Antibody Fv design against a Solirubrobacter ester cyclase

This site on the Solirubrobacter ester cyclase posed a mixed chemical problem: proline-rich loops and greasy side chains lay beside arginines and aspartates, so an antibody had to cover nonpolar surface while accommodating charge. All structures and outcomes here were computed, and no affinity was measured.

Target: MTNTALVHRYLEAWNTGDLDAFDALIAPDYVNHSPGLPDPQPGPEGLKPIVAAMRRDTPDLRFELLRIVDGGDHVCVHTRVHPFNALQMQIERIHDDQIAEHWRVTQP

Starting Fv: VH: QVQLQQSAAELARPGASVKMSCKASGYTFTSYVIHWVKQRPGQGLEWIGYIDPRNGETEYNQNFKDKTTLTADKSSSTAYMQLNSLTSEDSAVYYCARPTTNQILGYWGQGTLVTVSA VL: DIVLTQSPASLAVSLGQRATISCRASESVSTDVYFGMNWFQQTPGQPPKLLIYGASNLASGVPARFSGSGSGTDFSLNIHPMEEDDTAMYFCQQRRIDTITFGGGTKLEIK

Predicted complex (target, then binder):
């Protein structure tokens, strides 16, 4: 799977709330440096509660992909977050066709 | 312009129930949850819970779980909170609030004063 | 639940001077913009107004004389210079995925 295809699948899982999809997309030792929780669980189980909570707060939450910069082992992703019309930049470290680390900055 | 317009003050007796409203305008009502917050006179703020107006799903602070019922009406873009079995401890201003782009309670209604007196 | 303890409970500050309000959390709170420490201003008879989000980011329309700082369990709101319109109650508020709690409030007035 290409890094671009992985990012598209990741955003689709967010946009549809398909939490089970993250089991294939997120590394078992995944680290989220921007979680909103102290000491999040590693792997998909650390991410799923965040996705569920954000979609509960904002039922129409949707990440629109604007740009991908594929650096091989790291991917920079630029999105527009609906319905907020906010801009977000994130870096995803890729290992064995899975997202292994995540850093995020969000701008209104 | 996002606005949350709350219903008028309520005067009630102990043991009664009251139902207040929060009418939303200036945005798509189903795009955000509505939170409710209690403030006793001269005191701090206490989170009650929220409702997802799309499907009626709710989350409650455990201290309010048996006290409150949250509902929403999509056709009127209005959220409601009912307080049951009123006591003097329920005398407060009750706010509805909506998240901002950063999931923070940045849009607030003007509050509904509930006074419970014998 | 995360308990937020504000200090002082009441503070009087001369016009033009610095006001500093502290918020201590019982557990670590993020500085993230989604799930972090926020500050609200409330004038009498008005709803709360967002001042600071994610510990240090100014909300839209908030004057630069307001600033926030801190990380972990210790957070501060600073107002410098103090102006007459700043007489209000101030609350810290944490937002985690699963919880929202507020500090007990700090009453700020002109000396």
């Amino acid at each position: 799977m290409t890094n671009t295809a992985l990012v598209h699948r990741y955003l689709e899982a967010w946009n549809t709330g398909d939490l089970d999809a993250f089991d294939a997309l997120i590394a078992p030792d995944y680290v989220n440096h921007s979680p909103g929780l102290p000491d999040p669980q590693p792997g998909p189980e650390g991410l799923k509660p965040i996705v569920a909570a954000m979609r509960r707060d904002t039922p129409d939450l949707r990440f629109e992909l604007l740009r991908i910069v594929d650096g091989g082992d790291h991917v920079c992703v630029h999105t527009r977050v609906h319905p907020f019309n906010a801009l977000q930049m994130q870096i995803e470290r890729i290992h064995d066709d899975q997202i292994a680390e995540h850093w995020r900055v969000t701008q209104p | 312009q996002v606005q949350l317009q709350q219903s008028a003050a309520e005067l009630a007796r102990p043991g009664a129930s009251v139902k207040m409203s929060c009418k939303a305008s200036g945005y798509t009502f189903t795009s955000y949850v509505i939170h409710w917050v209690k403030q006793r006179p001269g005191q701090g703020l206490e989170w009650i819970g929220y409702i997802d107006p799309r499907n009626g799903e709710t989350e409650y602070n455990q201290n309010f779980k048996d006290k409150t019922t949250l509902t929403a009406d999509k056709s009127s873009s209005t959220a409601y909170m009912q307080l049951n079995s009123l006591t003097s401890e329920d005398s407060a201003v009750y706010y509805c609030a909506r998240p901002t782009t950063n999931q923070i309670l940045g849009y607030w209604g003007q509050g509904t004063l509930v006074t419970v007196s014998a | 639940d995360i308990v937020l303890t504000q200090s002082p409970a009441s503070l009087a500050v001369s016009l033009g001077q610095r006001a500093t309000i502290s918020c201590r959390a019982s557990e670590s709170v993020s500085t993230d913009v989604y799930f972090g420490m926020n500050w609200f201003q409330q004038t009498p008879g008005q709803p709360p107004k967002l001042l600071i989000y994610g510990a240090s980011n100014l909300a839209s329309g908030v004057p630069a004389r307001f600033s926030g700082s801190g990380s972990g369990t210790d957070f501060s709101l600073n107002i410098h210079p103090m102006e007459e319109d700043d007489t209000a109650m101030y609350f810290c508020q944490q937002r985690r995925i699963d919880t929202i709690t507020f500090g007990g409030g700090t009453k700020l007035e002109i000396k």

H: and L: mark the binder's heavy and light chains, numbered sequentially; unprefixed residues are the target's. Each trial was compared with the template, the best design up to then.

Trial 1 made H:Thr30→Ile in CDR-H1, where threonine grazed Pro59 and Asp60, and H:Asn102→Leu in CDR-H3, where asparagine had no steady partner. The model estimated much weaker binding. No reliable pose emerged to explain why.

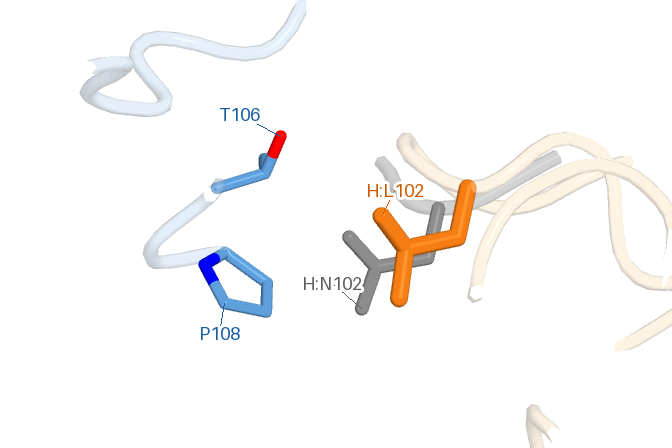
H:Asn102→Leu with Thr106 and Pro108; close-ups show old side chains gray, new ones orange and target residues blue. The close-ups each come from a single predicted structure, whose polar contacts are dashed; the text follows the consensus of the predictions, so the two can differ.

Trial 2 made H:Thr101→Ile and H:Gly106→His in CDR-H3. The threonine lay against Phe84; the glycine had no lasting contact. Carrying both, the binder was predicted to be severely impaired. Its placement was uncertain, and neither swap could be singled out.

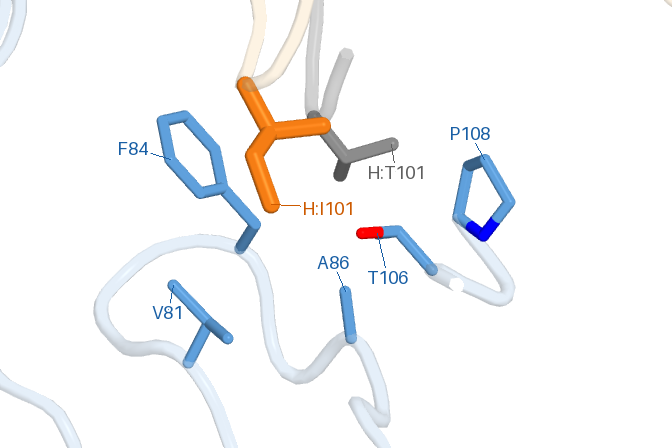
H:Thr101→Ile with Val81, Phe84 and Ala86.

Trial 3 combined H:Ser31→Ala, H:Asn102→Ala and L:Asp32→Ser. The serine hydrogen-bonded to Asp60, the asparagine was unengaged, and the CDR-L1 aspartate paired with Arg104. This variant was expected to bind far worse. It had no dependable pose, though removing two polar links was a plausible cause.

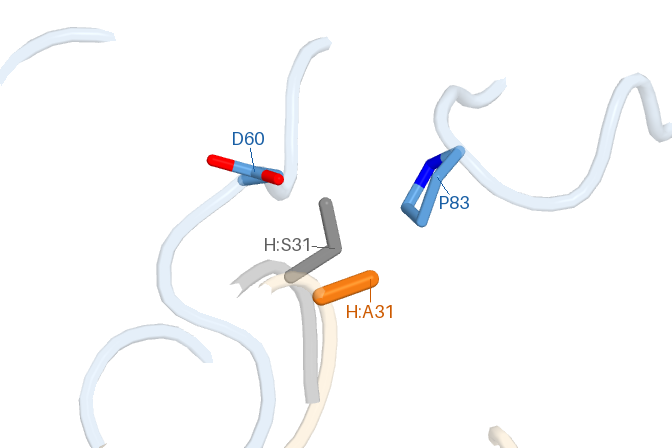
H:Ser31→Ala with Asp60 and Pro83.

Trial 4 made L:Arg96→Asn and L:Asp98→Ile in CDR-L3. The arginine brushed Gly36, Leu37 and Pro38; the aspartate held nothing steadily. Modelled binding fell sharply. No convincing complex formed, and those sparse contacts did not explain it.

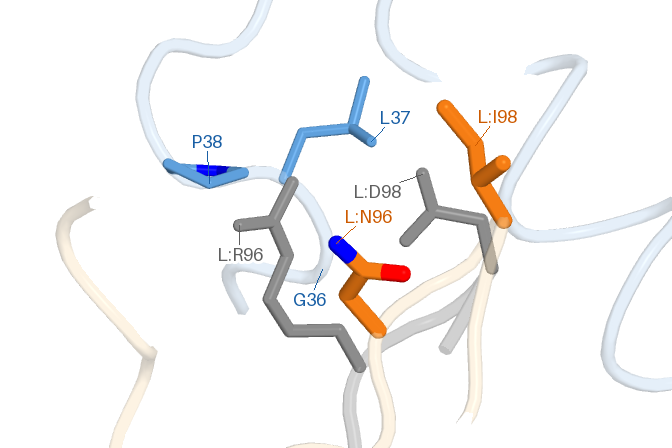
L:Arg96→Asn and L:Asp98→Ile with Gly36, Leu37 and Pro38.

Trial 5 combined H:Asn55→Asp in CDR-H2, H:Thr100→Pro in CDR-H3 and L:Asn57→Tyr in CDR-L2. Only the threonine had touched the target, faintly, at Phe84. With these swaps, predicted binding improved, and the variant became the template. H:Asp55 and nearby H:Asp52 formed salt bridges with Arg56, L:Tyr57 rested on Pro108, and H:Pro100 grazed Asp57. Charge pairing and ring packing probably outweighed the loss of H:Ser31's bond to Asp60.

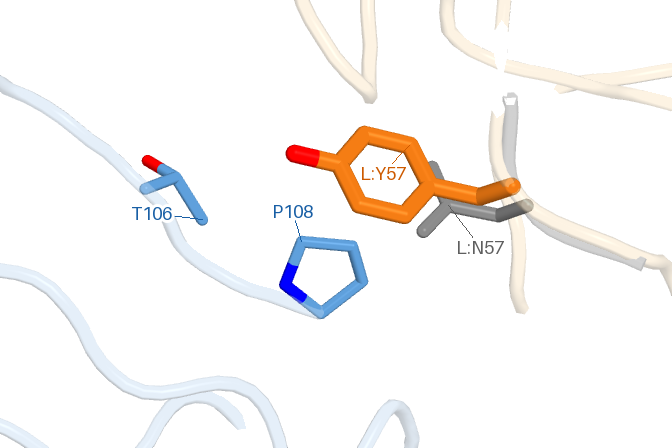
L:Asn57→Tyr with Thr106 and Pro108, the old binder overlaid on the new pose.

Trial 6 made L:Tyr34→Asp and L:Arg96→Gln. The CDR-L1 tyrosine sat against Met54, Phe84 and Arg104, and the arginine against Pro38. The prediction was far poorer binding, without a trustworthy pose. A small carboxylate likely could not replace a ring on that greasy patch, though losing the arginine may also have mattered.

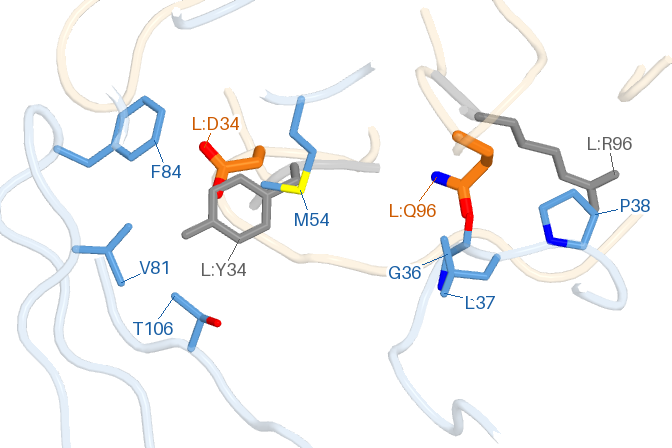
L:Tyr34→Asp and L:Arg96→Gln with Pro38, Met54 and Phe84, the variant overlaid on the earlier pose.

Trial 7 made H:Pro99→Leu and H:Thr101→Ile. The CDR-H3 proline touched Asp57, and the threonine Pro83 and Phe84. The model estimated stronger binding, so both were carried forward. H:Ile101 contacted Asp57 and Phe84, while H:Leu99 had no steady partner. These contacts did not clearly explain the gain; loop shape may have contributed.

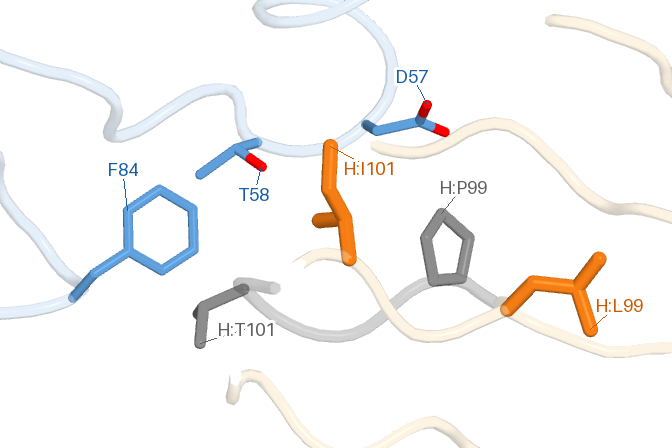
H:Pro99→Leu and H:Thr101→Ile with Asp57, Thr58 and Phe84, the old binder overlaid on the new pose.

Trial 8 made H:Val33→Ile and H:Asp52→Glu. Both old residues pressed against Arg56, the aspartate also forming a salt bridge. Carrying the pair, the binder was essentially unchanged in predicted binding, and the template stayed. The contacts survived, suggesting room for slightly longer side chains of the same chemistry.

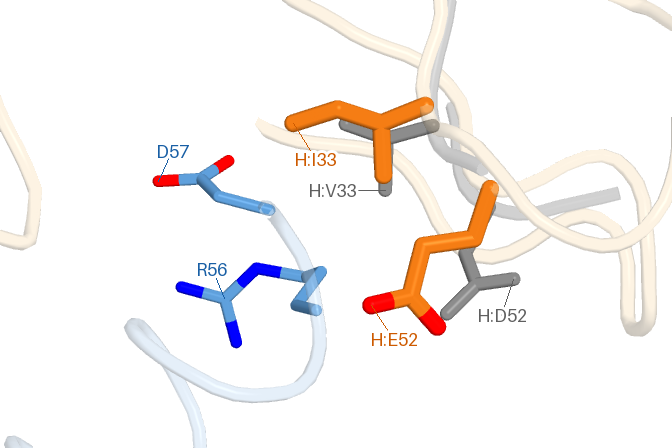
H:Val33→Ile and H:Asp52→Glu with Arg56 and Asp57.

Trial 9 made H:Tyr32→Ala and L:Tyr57→Trp, whose tyrosines rested on Pro59 and Pro108 respectively. This variant was expected to bind worse. Tryptophan still reached Pro108, but alanine touched nothing steadily. Lost CDR-H1 packing or a poorer fit of the larger ring could have been responsible.

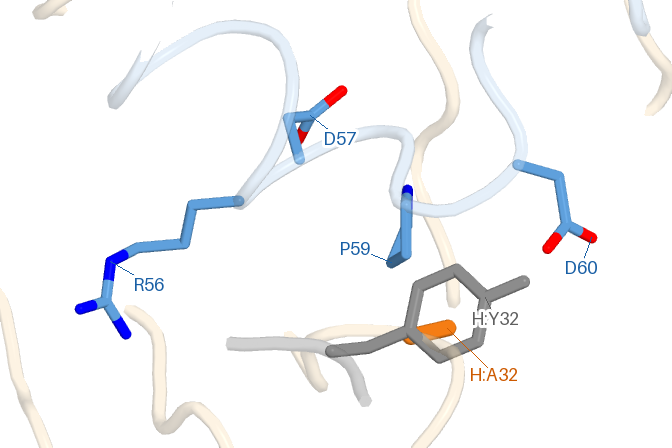
H:Tyr32→Ala with Arg56, Asp57, Pro59 and Asp60.

Trial 10 combined H:Tyr32→Phe, H:Asp55→Tyr and the framework swap L:Tyr53→His. The old residues respectively touched Pro59, grazed Arg56 and lay on Pro108. Computed binding dropped steeply. H:Phe32 moved to Pro83 and Phe84, H:Tyr55 found no partner, and L:His53 only skimmed Pro108, which L:Val33 also left. Thinner cover on Pro108 and one less acid near Arg56 probably hurt.

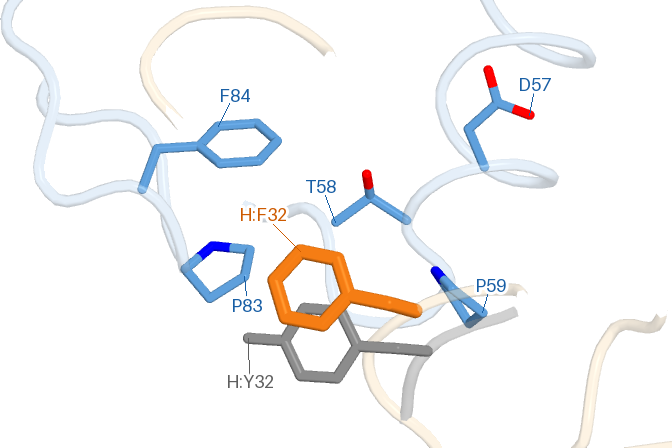
H:Tyr32→Phe with Pro59, Pro83 and Phe84, the old binder overlaid on the new pose.

Trial 11 made the reversion H:Ile101→Thr together with H:Asn102→Leu. Both old residues touched Phe84, the isoleucine also Asp57. With these, the binder was predicted to bind better, and it became the template. H:Thr101 kept Phe84, while H:Leu102 spanned Phe84 and Pro108, plausibly suiting those nonpolar rings better than an amide. The same leucine had appeared in trial 1, so its effect apparently depended on the accompanying residues.

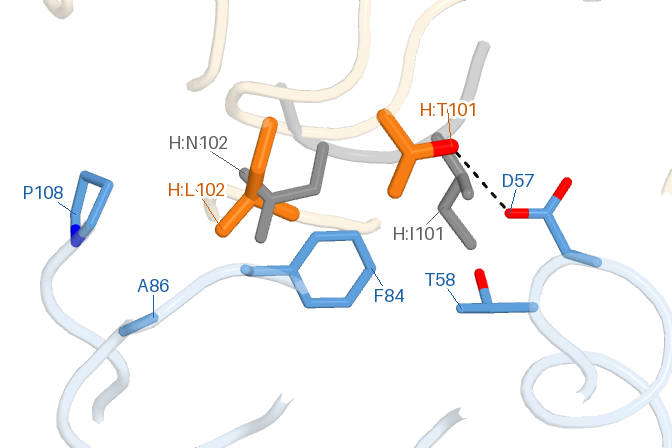
H:Ile101→Thr and H:Asn102→Leu with Asp57, Phe84 and Pro108.

Trial 12 combined H:Tyr50→Glu, H:Glu57→Asp and H:Gln103→Val. The first two, in CDR-H2, lay against Arg56; the glutamine brushed Phe84 and Pro108. The forecast was much weaker binding. H:Val103 met Phe84 and H:Glu50 paired with Arg56, but H:Asp57 hardly reached that arginine, and H:Asp52 and H:Asp55 lost their bridges. The extra acid seemingly displaced existing partners.

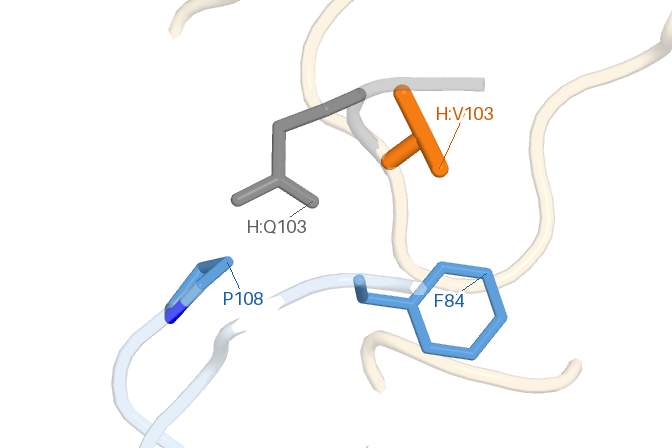
H:Gln103→Val with Phe84 and Pro108.

Trial 13 combined H:Glu57→Trp, L:Val33→His and L:Tyr57→Trp. The glutamate touched Arg56, the valine Thr106 and Pro108, and the tyrosine Pro108. The model estimated a large loss of binding. Both tryptophans kept those partners, but histidine only grazed its own, and L:Tyr34 lost Phe84. The bulkier set may have unseated CDR-L1.

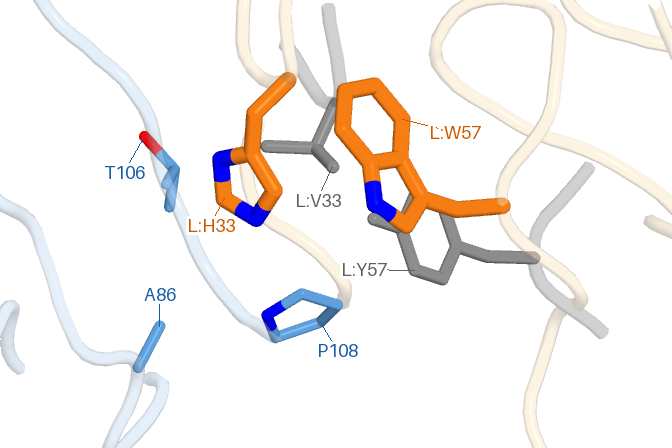
L:Val33→His and L:Tyr57→Trp with Ala86, Thr106 and Pro108.

Trial 14 made L:Tyr53→Gly, at the tyrosine on Pro108, and L:Arg95→Tyr, at the CDR-L3 arginine paired with Asp57. Carrying these, the binder was greatly impaired in predicted binding. The pose shifted, glycine made no contact, and H:Asp52 lost its bridge to Arg56. L:Tyr95 hydrogen-bonded to Arg56 and Asp57, apparently too little to offset the missing charge pairs and ring contact.

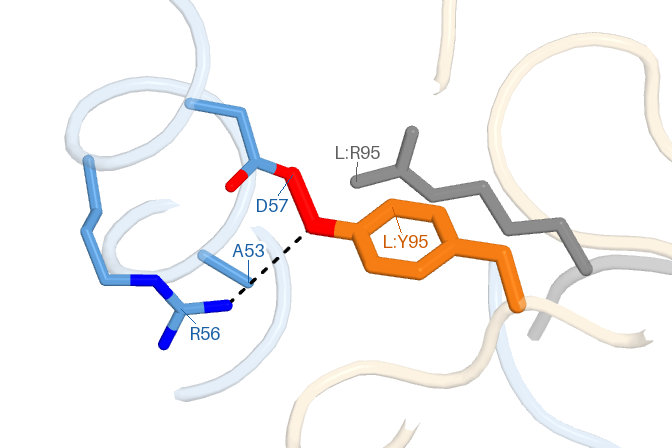
L:Arg95→Tyr with Ala53, Arg56 and Asp57.

Trial 15 made H:Val33→Gln and L:Tyr57→Phe, whose old side chains met Arg56 and Pro108 respectively. This variant was expected to bind less well. Phenylalanine stayed on Pro108, glutamine moved to Asp57, and CDR-L1 lost contacts with Pro35 and Pro108. Since isoleucine had been tolerated in trial 8, Arg56 may prefer a nonpolar neighbor here, though neither swap was isolated.

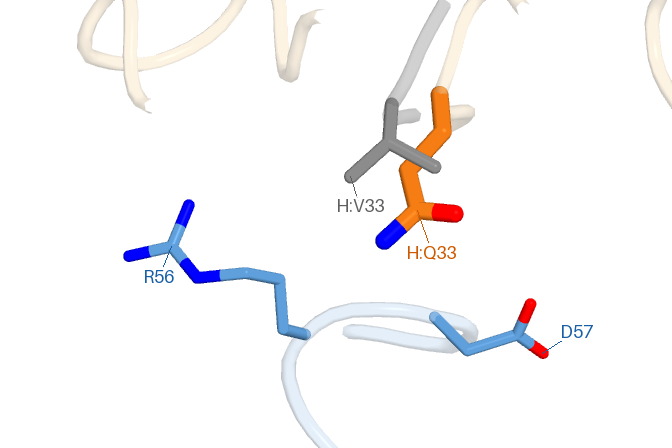
H:Val33→Gln with Arg56 and Asp57.

Trial 16 made H:Thr101→Ile and H:Ile104→Leu, at two residues flanking Phe84. Modelled binding stayed about level, and the template was retained. Both still touched Phe84, and H:Ile101 added Asp57. The ring seemingly accepted either set of branched side chains.

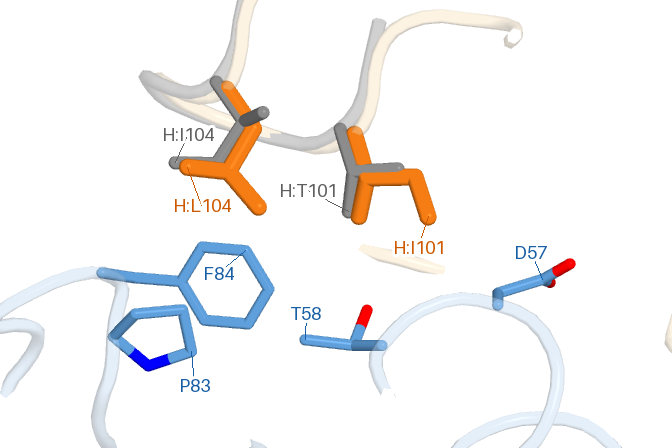
H:Thr101→Ile and H:Ile104→Leu with Asp57, Pro83 and Phe84.

Trial 17 made H:Asp55→Tyr and H:Gln103→Trp. The aspartate paired with Arg56; the glutamine skimmed Phe84 and Pro108. With both, predicted binding was far worse. Tryptophan spread over Phe84, Ala86, Thr106 and Pro108, but the pose shifted, H:Tyr55 had no partner, and H:Asp52 also lost Arg56. The added packing likely could not repay both salt bridges.

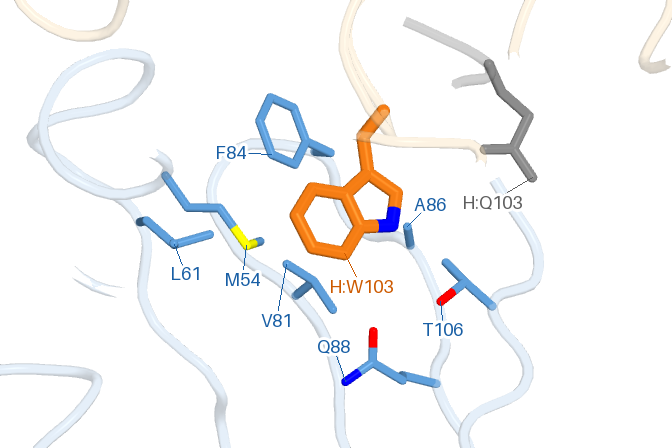
H:Gln103→Trp with Met54, Phe84, Ala86 and Thr106, the old binder overlaid on the new pose.

The best design came from trial 11 and carried H:Asn55→Asp, H:Pro99→Leu, H:Thr100→Pro, H:Asn102→Leu and L:Asn57→Tyr. It had a confidently modelled interface and was predicted to bind far better than the start.

Final Fv: VH: QVQLQQSAAELARPGASVKMSCKASGYTFTSYVIHWVKQRPGQGLEWIGYIDPRDGETEYNQNFKDKTTLTADKSSSTAYMQLNSLTSEDSAVYYCARLPTLQILGYWGQGTLVTVSA VL: DIVLTQSPASLAVSLGQRATISCRASESVSTDVYFGMNWFQQTPGQPPKLLIYGASYLASGVPARFSGSGSGTDFSLNIHPMEEDDTAMYFCQQRRIDTITFGGGTKLEIK

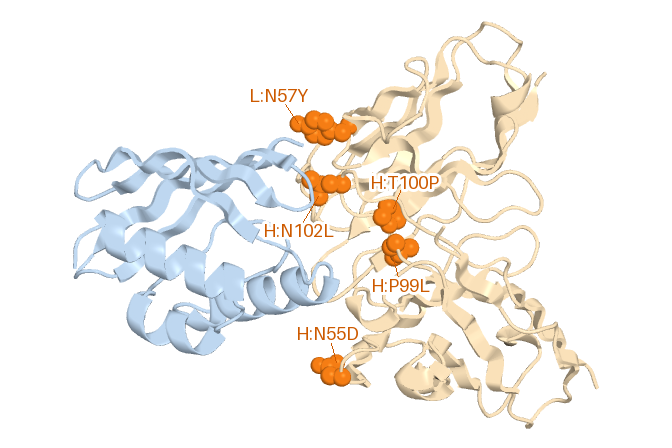
The whole final complex, target pale blue and binder pale orange, with side chains that differ from the start as orange spheres.

The predictions favored acids at H:52 and H:55 for Arg56, with H:Val33, H:Tyr50 and H:Glu57 packed around it, plus L:Arg95 opposite Asp57 and L:Asp32 opposite Arg104. Around Phe84 and Pro108 they favored branched side chains at H:101, H:102, H:104 and L:33, and tyrosines at L:53 and L:57. L:Tyr34 and L:Phe35 covered Met54, while L:Ile97, never varied, filled the patch around Leu37 and Ile50.

Conservative swaps at H:33, H:52, H:101 and H:104 were tolerated in pairs. The predictions disfavored variants that removed charge partners, added an acid at H:50, shrank contacting tyrosines or introduced tryptophans, although swaps always came in groups, leaving individual effects uncertain.